# Nanobody variants against *Polaribacter* dihydroorotase

## The starting design and its target

The target is dihydroorotase from *Polaribacter*, possibly one domain of it. Dihydroorotases catalyse a step in pyrimidine synthesis. The binder is a nanobody, a single antibody domain that usually recognises its target through three loops, CDR1, CDR2 and CDR3. Residues are numbered sequentially along each chain as shown.

Target sequence: MKSYLITVLIVLGSLSLNAQETKIEVKKGDIFEIVKPSGNNYKHINFPRKNIILKKGGVLTNQTVNGKEVIVTKVTKKNNGSTKIKVKPTDGTGFYKVIKSVSINFEEAIKSGEIRVKEDS

Starting binder sequence: QVQLQESGGGLVQTGGSLRLSCKASGRLFSSFAMAWSRQAPGKQREFVASILSINGRTYYSGSVKGRFTVSRDNAKETVYLQMNDLKPEDSAVYYCAADSGSYDDDSDFLSLYWGRGTQVTVSS

Predicted complex (target, then binder):
């Protein structure tokens, strides 16, 4: 059986009067693609500050992360219902050459388009 | 002491095959990912292939996809790079690398351990 990308759990409430709440669930092992930042910098992917990346010998071009496939290694649900995930690049090369893993504010990152579901072939 | 030991390099004719091996210590073998990179003289080191420990998923650069296969043998604590249909542009020093995820758990920064490399030379 194929390993598969994202398990997106859509709550099937289409017959309910409260059917407007559709929630995307994320789990360890899910795969996303990093896309363009929503401004000059990513707002919902928590990269270290630029001077720290440079001090560690990294590169600052967004092309080193734009298009990167990432895998979820940890999921944390916060009390306010938001989800924080930790991800690593699936190719093992790091972000900006030197960043091992980052946290992502999941719902905001999806909504803003900073990450997207990676479609299989 | 870090133990990444590459082997299997050598001289081969265009169209030939080689299989590289990277023997790793158990701690490094259990890292999140093990990867192969290569560097030709005067060129930047480039990603070749990787394999994840979590699910065995493999990744390839576009220049080697379809010709190279990365795999792992847990019993031997070894990662392989099978290189088929070799071309002169594949000539390089090939390095094995391990991400020390469990070695440096409280750091957000990549801490790669590299082997010493093995030379692959593809003659035309």
């Amino acid at each position: 059986m194929k390993s598969y990308l994202i398990t997106v759990l859509i709550v099937l409430g289409s017959l309910s009067l409260n059917a407007q709440e559709t929630k995307i669930e994320v789990k360890k092992g899910d795969i996303f693609e990093i896309v363009k930042p929503s401004g000059n910098n990513y707002k919902h992917i928590n990269f270290p500050r630029k001077n720290i990346i440079l001090k560690k010998g990294g590169v600052l071009t967004n092309q080193t992360v734009n298009g990167k496939e990432v895998i979820v290694t940890k999921v944390t649900k916060k009390n306010n219902g938001s989800t924080k995930i930790k991800v690593k690049p699936t190719d093992g090369t790091g972000f900006y050459k030197v960043i091992k893993s980052v946290s992502i504010n999941f719902e905001e990152a999806i909504k803003s388009g900073e990450i997207r579901v990676k479609e299989d072939s | 002491q870090v133990q990444l030991q590459e082997s299997g390099g050598g001289l081969v004719q265009t169209g030939g095959s080689l299989r590289l091996s990277c023997k790793a210590s158990g701690r490094l073998f259990s890292s999140f990912a093990m990867a192969w990179s290569r560097q030709a003289p005067g060129k930047q080191r480039e990603f070749v292939a990787s394999i994840l420990s979590i699910n065995g998923r493999t990744y390839y650069s576009g220049s080697v996809k379809g010709r190279f296969t990365v795999s792992r043998d847990n019993a031997k604590e070894t990662v392989y790079l099978q290189m088929n249909d070799l071309k002169p542009e594949d000539s390089a020093v090939y390095y094995c690398a391990a991400d020390s995820g469990s070695y440096d758990d409280d750091s957000d920064f990549l801490s790669l351990y590299w082997g010493r490399g093995t030379q692959v030379t593809v003659s035309s």

Every structure and every binding outcome below was computed; nothing was measured in the laboratory. Each variant was compared with the parent sequence, meaning the best design up to that point.

The starting design had no reliably placed position on the target. Its loops could be located within the nanobody, but which target residues they touched could not be stated.

## CDR2, the CDR3 tip and Phe32

The first variant carried I54V, in CDR2. What Ile54 touched was unknown, because the parent sequence had no dependable pose. The substitution keeps a branched, greasy side chain but makes it slightly smaller. It was predicted to be deleterious, and the parent sequence stayed unchanged. Val54 had no dependable placement either, so the contacts could not explain the result.

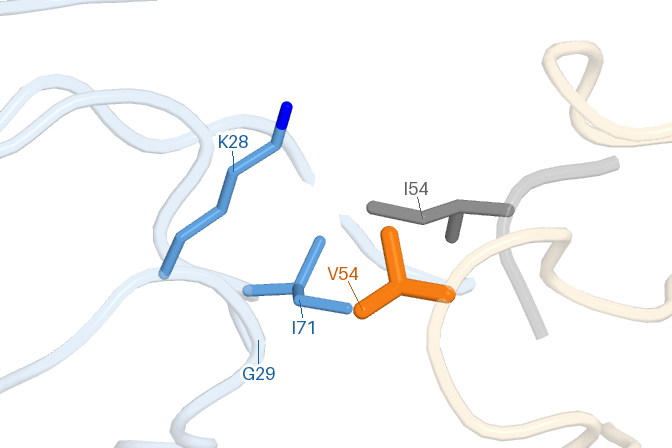
Close-up of I54V, with the old side chain in gray, the new one in orange and target residues Lys28, Gly29 and Ile71 in blue. Dashes in these pictures mark polar contacts in a single prediction; only those that persist from model to model count as bonds in the text.

L110F changed a residue late in CDR3, replacing a flexible aliphatic side chain with a flat aromatic ring. The contacts of Leu110 were likewise unresolved. Predicted affinity decreased, and Leu110 was retained. The pose of Phe110 was also uncertain, which left no contact-based reason for the drop.

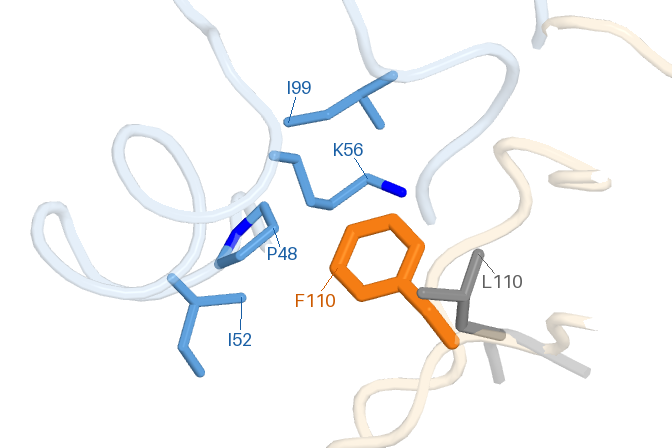
Close-up of L110F, with the old binder laid onto the new pose, near target residues Pro48, Ile52, Lys56 and Ile99.

The next variant combined R57H in CDR2 with F109L and L110I in CDR3. Together these shortened a positively charged side chain, removed an aromatic ring and moved the branch point of an aliphatic one. No contacts could be assigned to the old residues. The variant ranked lower than the parent sequence, which was kept. The new residues had no trustworthy contacts, and the combined result could not be divided among the three substitutions.

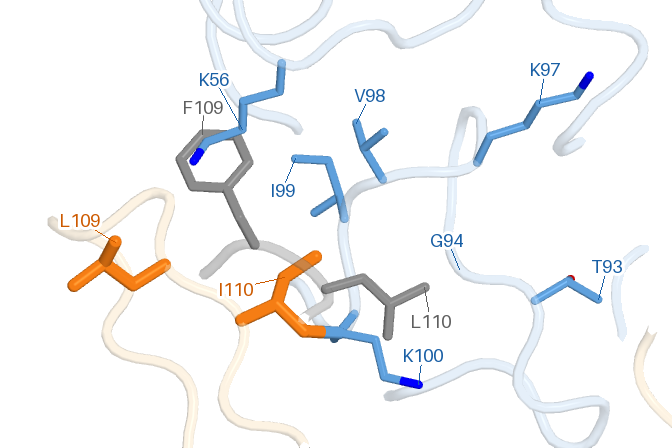
Close-up of F109L and L110I, near target residues Lys56, Thr93, Gly94, Lys97, Val98, Ile99 and Lys100.

F32G then removed the whole aromatic side chain of Phe32, in CDR1. Its partners on the target were still unknown. The predicted effect was negative, and Phe32 stayed in the parent sequence. Glycine offers no side chain for packing and loosens the backbone, so either change may have hurt, but the uncertain pose could not show which.

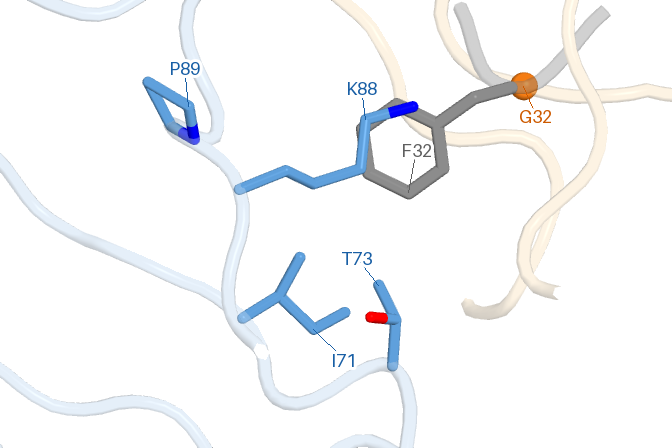
Close-up of F32G, near target residues Ile71, Thr73, Lys88 and Pro89.

L52G/G101D/D104G touched two loops. In CDR2, Leu52 lost its greasy side chain; in CDR3, an acidic group was added at position 101 and another removed at position 104. None of the old residues had assignable contacts. This variant was predicted to bind worse, and the parent sequence carried on. With no settled pose before or after, the contacts gave no explanation.

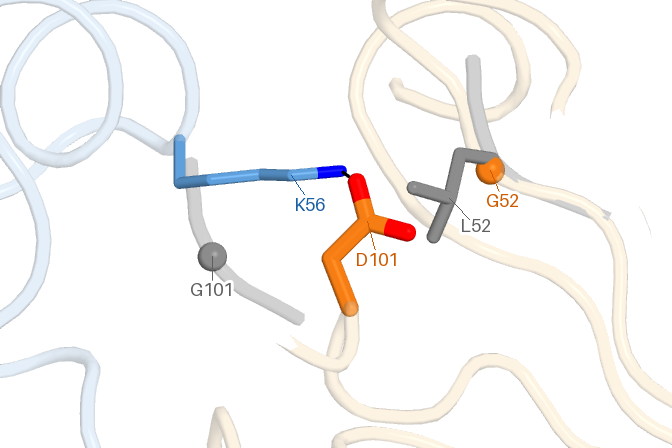
Close-up of L52G and G101D, with the old binder laid onto the new pose, near target residue Lys56.

I54L returned to position 54, this time keeping the size of the side chain and changing only its branching. Ile54 still had no known target contact. The substitution was predicted to be deleterious, and isoleucine remained. Since the smaller valine and the equally large leucine both ranked lower, the shape of isoleucine may matter here, though no contact confirmed it.

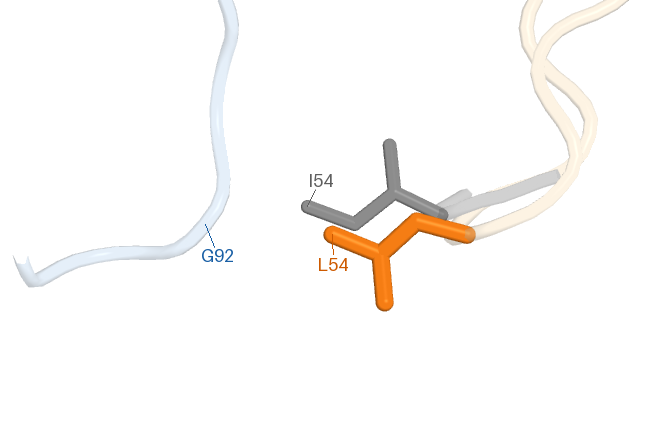
Close-up of I54L, with the old binder laid onto the new pose, near target residue Gly92.

## The CDR3 aromatics and the turn at position 108

A33L/Y103F/F109W enlarged a small CDR1 side chain, removed the hydroxyl from a CDR3 tyrosine and replaced a CDR3 phenylalanine with the larger tryptophan. The old residues had no dependable contacts. Predicted affinity increased by a large margin, and the variant became the parent sequence.

It also had a confident pose. Leu33 packed on Gly92 of the target. Phe103 lay against Lys28, Ile71 and Thr73, while its backbone hydrogen-bonded to Lys88. Trp109 covered Pro48, Ile52, Lys56, Val98 and Ile99. The broad aromatic surface of tryptophan probably suited this largely greasy patch, but the three substitutions came together and their shares are unknown.

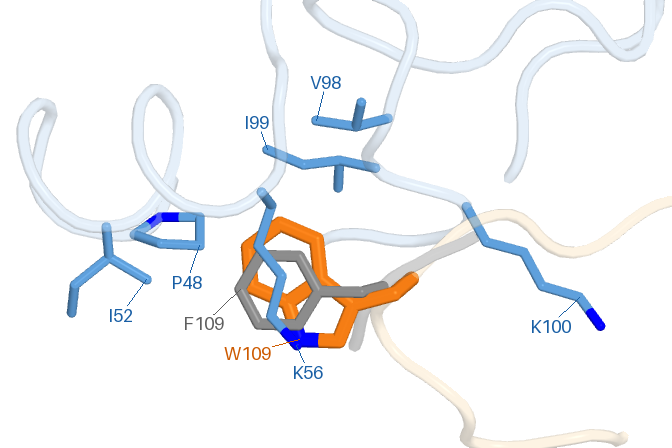
Close-up of F109W, near target residues Pro48, Ile52, Lys56, Val98, Ile99 and Lys100.

L28I/D99E/W109F followed. In the parent sequence, Leu28 in CDR1 had no steady target contact, Asp99 in CDR3 formed a salt bridge with Lys100, and Trp109 filled the patch just described. The variant was predicted to bind far worse, so all three parent residues were kept.

Ile28 still made no steady contact. Glu99 reached both Lys88 and Lys100, so charge pairing was not lost there. Phe109 kept Ile52, Lys56 and Ile99 but gave up Pro48 and Val98, and the backbone bond from Asp105 to Lys88 disappeared. The smaller ring may have contributed by covering less of the patch, although the variant does not isolate it.

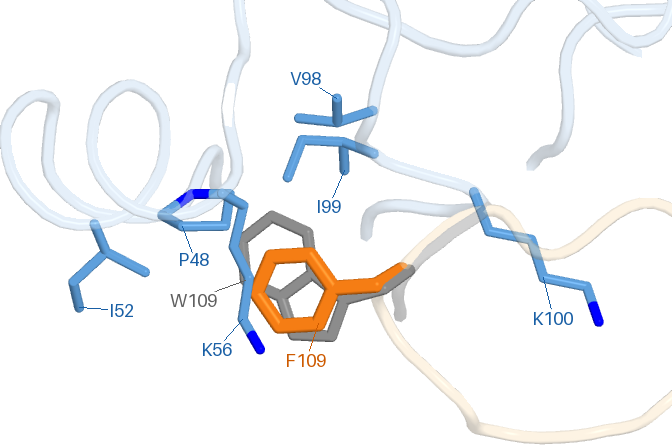
Close-up of W109F, near target residues Pro48, Ile52, Lys56, Val98, Ile99 and Lys100.

F32Y/S50N/S100H changed one residue in each loop. Phe32 had packed on Ile71 and Lys88. The side chain of Ser50, in CDR2, had hydrogen-bonded to the backbone of Thr90 and rested on Asp91, while Ser100 in CDR3 only grazed the target's Lys100. The predicted effect was strongly negative, and the parent sequence was unchanged. The confident pose was gone, so no new contacts could be assigned. Asparagine and histidine are both bulkier than serine and may have fitted poorly, but the variant cannot show which substitution was responsible.

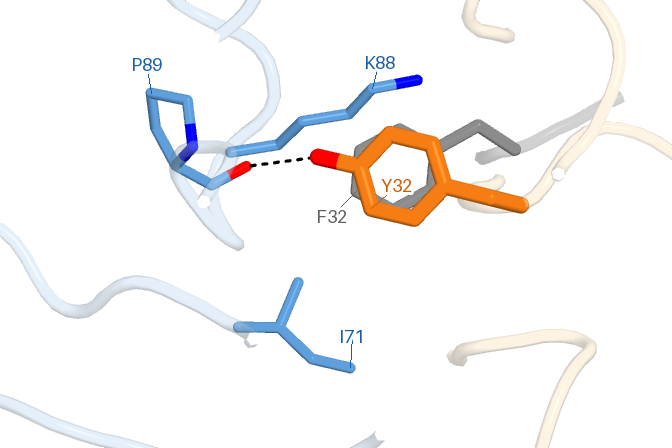
Close-up of F32Y, near target residues Ile71, Lys88 and Pro89.

D108P replaced an acidic CDR3 residue with proline. Asp108 had formed a salt bridge with Lys86 and a backbone-to-backbone hydrogen bond with Lys100. Even so, the variant ranked higher, and Pro108 entered the parent sequence.

The bond to Lys100 survived, while the salt bridge and a backbone bond from Ser107 to Ser101 were lost. The listed contacts therefore do not account for the gain. Proline restricts the backbone, and a stiffer loop is one plausible reason.

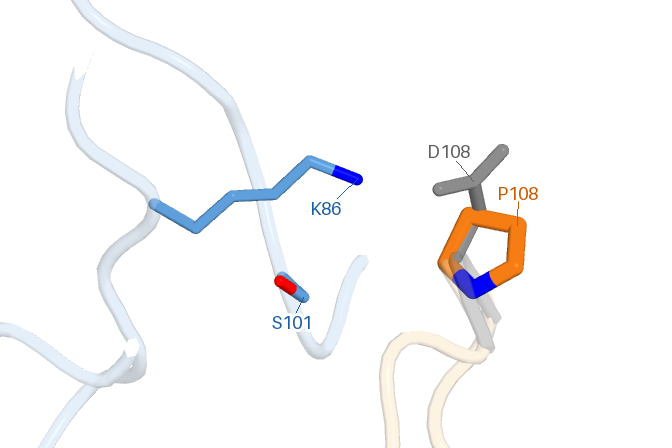
Close-up of D108P, near target residues Lys86 and Ser101.

F32Y/S102G/P108Y tested three positions at once. Phe32 packed on Ile71 and Lys88, the backbone of Ser102 hydrogen-bonded to Lys88, and Pro108 held its backbone bond with Lys100. The variant was predicted to be highly deleterious, leaving the parent sequence in place.

Several contacts nevertheless looked richer. Tyr32 kept Lys88, lost Ile71 and hydrogen-bonded to the backbone of Pro89. Gly102 retained its backbone bond. Tyr108 kept the bond with Lys100, hydrogen-bonded to the backbone of Asn46 and packed on Pro48 and Ile99. Elsewhere, Tyr59 gained Thr90, but Phe47 and Leu110 both lost Thr93. Adding glycine and removing proline both tend to loosen a loop, which may have outweighed the new contacts.

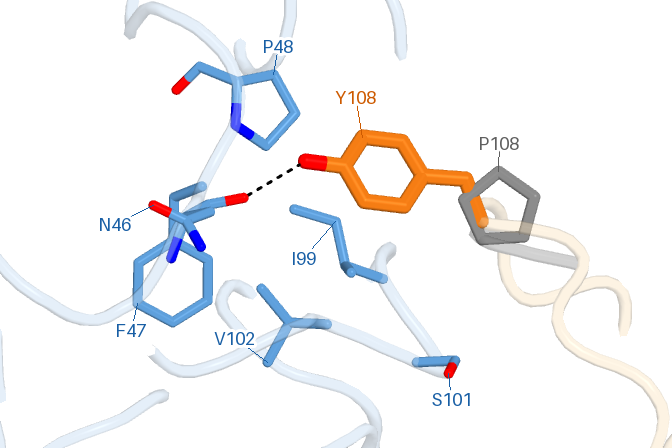
Close-up of P108Y, near target residues Asn46, Phe47, Pro48, Ile99, Ser101 and Val102.

## The CDR2 charges and the end of CDR3

R57S shortened a charged CDR2 side chain to a small polar one. Arg57 had packed on Ile31 and formed a salt bridge with Glu69. Predicted affinity decreased sharply, and arginine was kept. Ser57 made no steady contact with the target. Nearby, Phe47 lost Thr93, Leu52 lost Thr90 and Tyr59 lost Asp91. Loss of the positive charge opposite Glu69 is a likely part of the reason.

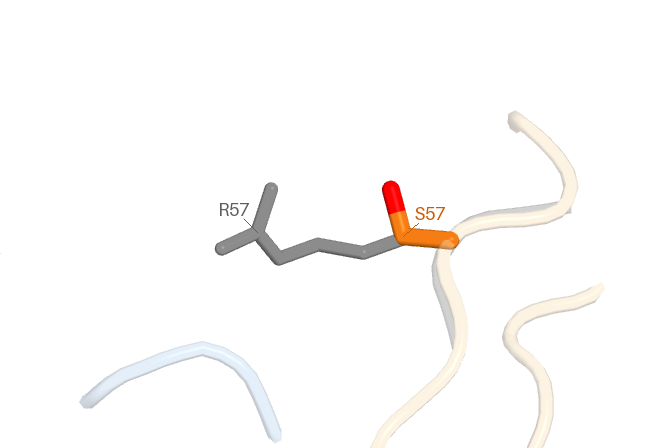
Close-up of R57S, with the old binder laid onto the new pose and no target residue close enough to be drawn.

L112V trimmed an aliphatic residue near the end of CDR3. Leu112 had only skimmed Gly92. The variant ranked lower, and leucine stayed. Val112 met Gly92 just as lightly, so the target contacts do not explain the drop.

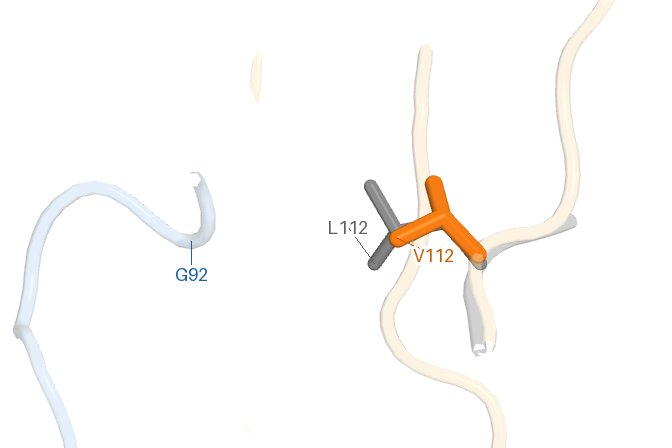
Close-up of L112V, near target residue Gly92.

Y59R exchanged a CDR2 tyrosine for a long, positively charged side chain. Tyr59 had packed on Glu69 and Asp91. The substitution was predicted to be beneficial, and Arg59 joined the parent sequence. It kept both contacts, added Thr90 and formed a salt bridge with Glu69. Arg57 now packed on Glu69 as well, while Leu110 lost Thr93. Arg59 also sat near the like-charged Lys118, a possible cost that its pairing with Glu69 probably outweighed.

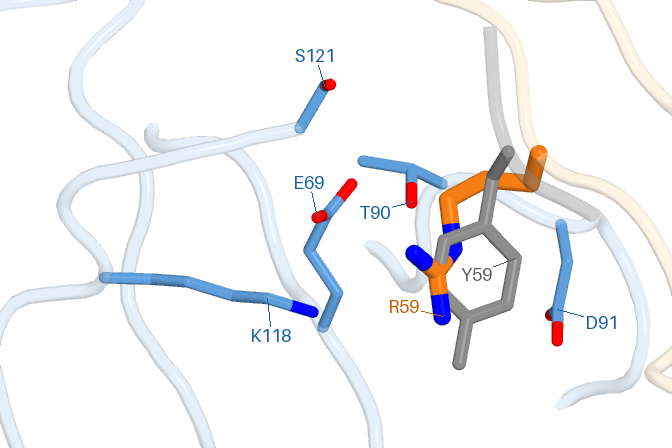
Close-up of Y59R, near target residues Glu69, Thr90, Asp91, Lys118 and Ser121.

D106K reversed a charge in CDR3. Asp106 had formed a salt bridge with Lys74 and packed on Lys86. The variant was predicted to bind far worse, and aspartate was retained. Lys106 merely brushed Lys86. Asp104 shifted its salt bridge from Lys28 to Lys86 and packed on Lys74, Arg59 gained a hydrogen bond to Thr90, and the backbone bond from Asp105 to Lys88 was lost. A positive side chain among target lysines would be expected to repel them, which fits the result.

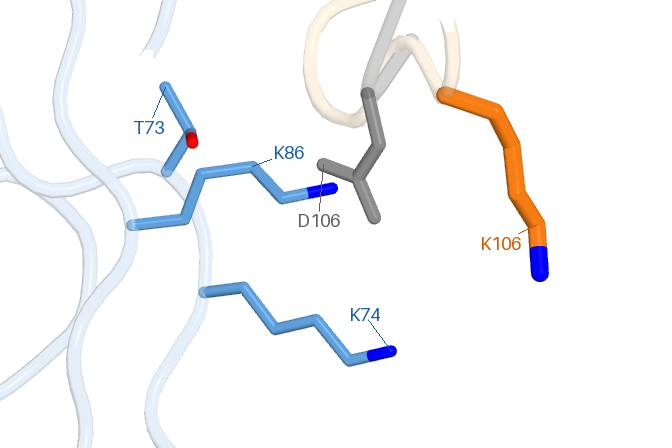
Close-up of D106K, near target residues Thr73, Lys74 and Lys86.

R59K/D105H/D106Q altered charged residues in two loops. Arg59 had its salt bridge with Glu69 and packed on Glu69, Thr90 and Asp91. Asp105 bridged to Lys100 and hydrogen-bonded to Lys88 through its backbone, while Asp106 paired with Lys74 and packed on Lys86. The variant ranked far lower, and the parent sequence was kept.

Lys59 still packed on Asp91 and sat near Lys118, but lost the salt bridge. His105 and Gln106 had no steady contacts. Asp99 switched its salt bridge from Lys100 to Lys88, Leu33 gained Asp91, and Phe103 lost both Ile71 and its backbone bond to Lys88. Giving up two acidic side chains facing lysines probably hurt, though the share due to R59K is unresolved.

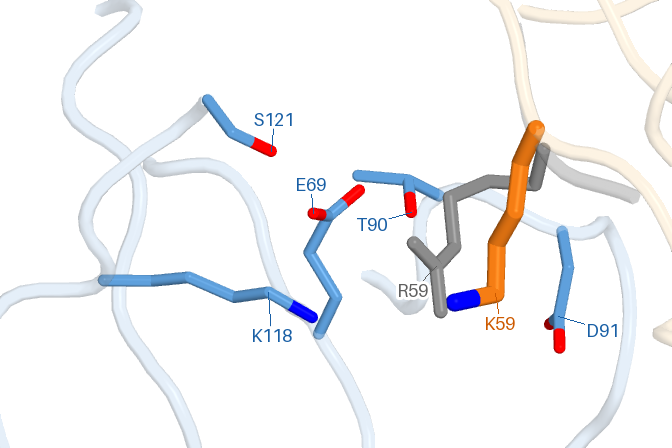
Close-up of R59K, near target residues Glu69, Thr90, Asp91, Lys118 and Ser121.

## What this target wants from a binder

The best design was the variant that introduced Y59R, which also carried A33L, Y103F, F109W and D108P. It was predicted to bind far better than the starting design.

Final binder sequence: QVQLQESGGGLVQTGGSLRLSCKASGRLFSSFLMAWSRQAPGKQREFVASILSINGRTRYSGSVKGRFTVSRDNAKETVYLQMNDLKPEDSAVYYCAADSGSFDDDSPWLSLYWGRGTQVTVSS

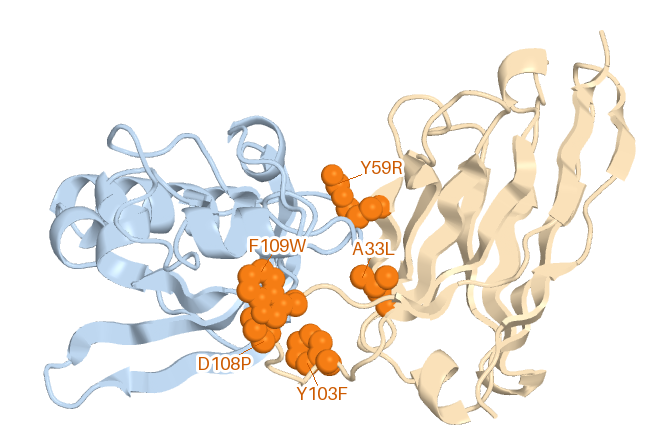
The whole final complex, with the target in pale blue, the binder in pale orange and the side chains that differ from the start as orange spheres.

The predictions favor a broad aromatic residue at position 109, where Trp109 covers Pro48, Ile52, Lys56, Val98 and Ile99. Phe103 and Phe32 add greasy packing around Ile71. Tyrosine at position 32 appeared only in losing combinations, so its own effect is unclear.

The lysine-rich part of the site favors acidic CDR3 residues. Asp106 has the clearest support, since reversing its charge alone was strongly unfavorable in the computed ranking. Asp99, Asp104 and Asp105 also pair with target lysines, but their substitutions were never tested alone. Acidity is not useful everywhere in the loop: proline was preferred to aspartate at position 108, perhaps for its stiffness.

CDR2 needs the opposite charge. Arg57 and Arg59 both face Glu69, and each has support from a single substitution. Ser50 complements them with its hydrogen bond to the backbone of Thr90, although its replacement was tested only in company.

The predictions advise against placing positive charge at position 106, cutting Arg57 short, or judging a variant by its number of contacts alone. Ile54 and Leu112 are also best left as they are, although their contacts do not show why.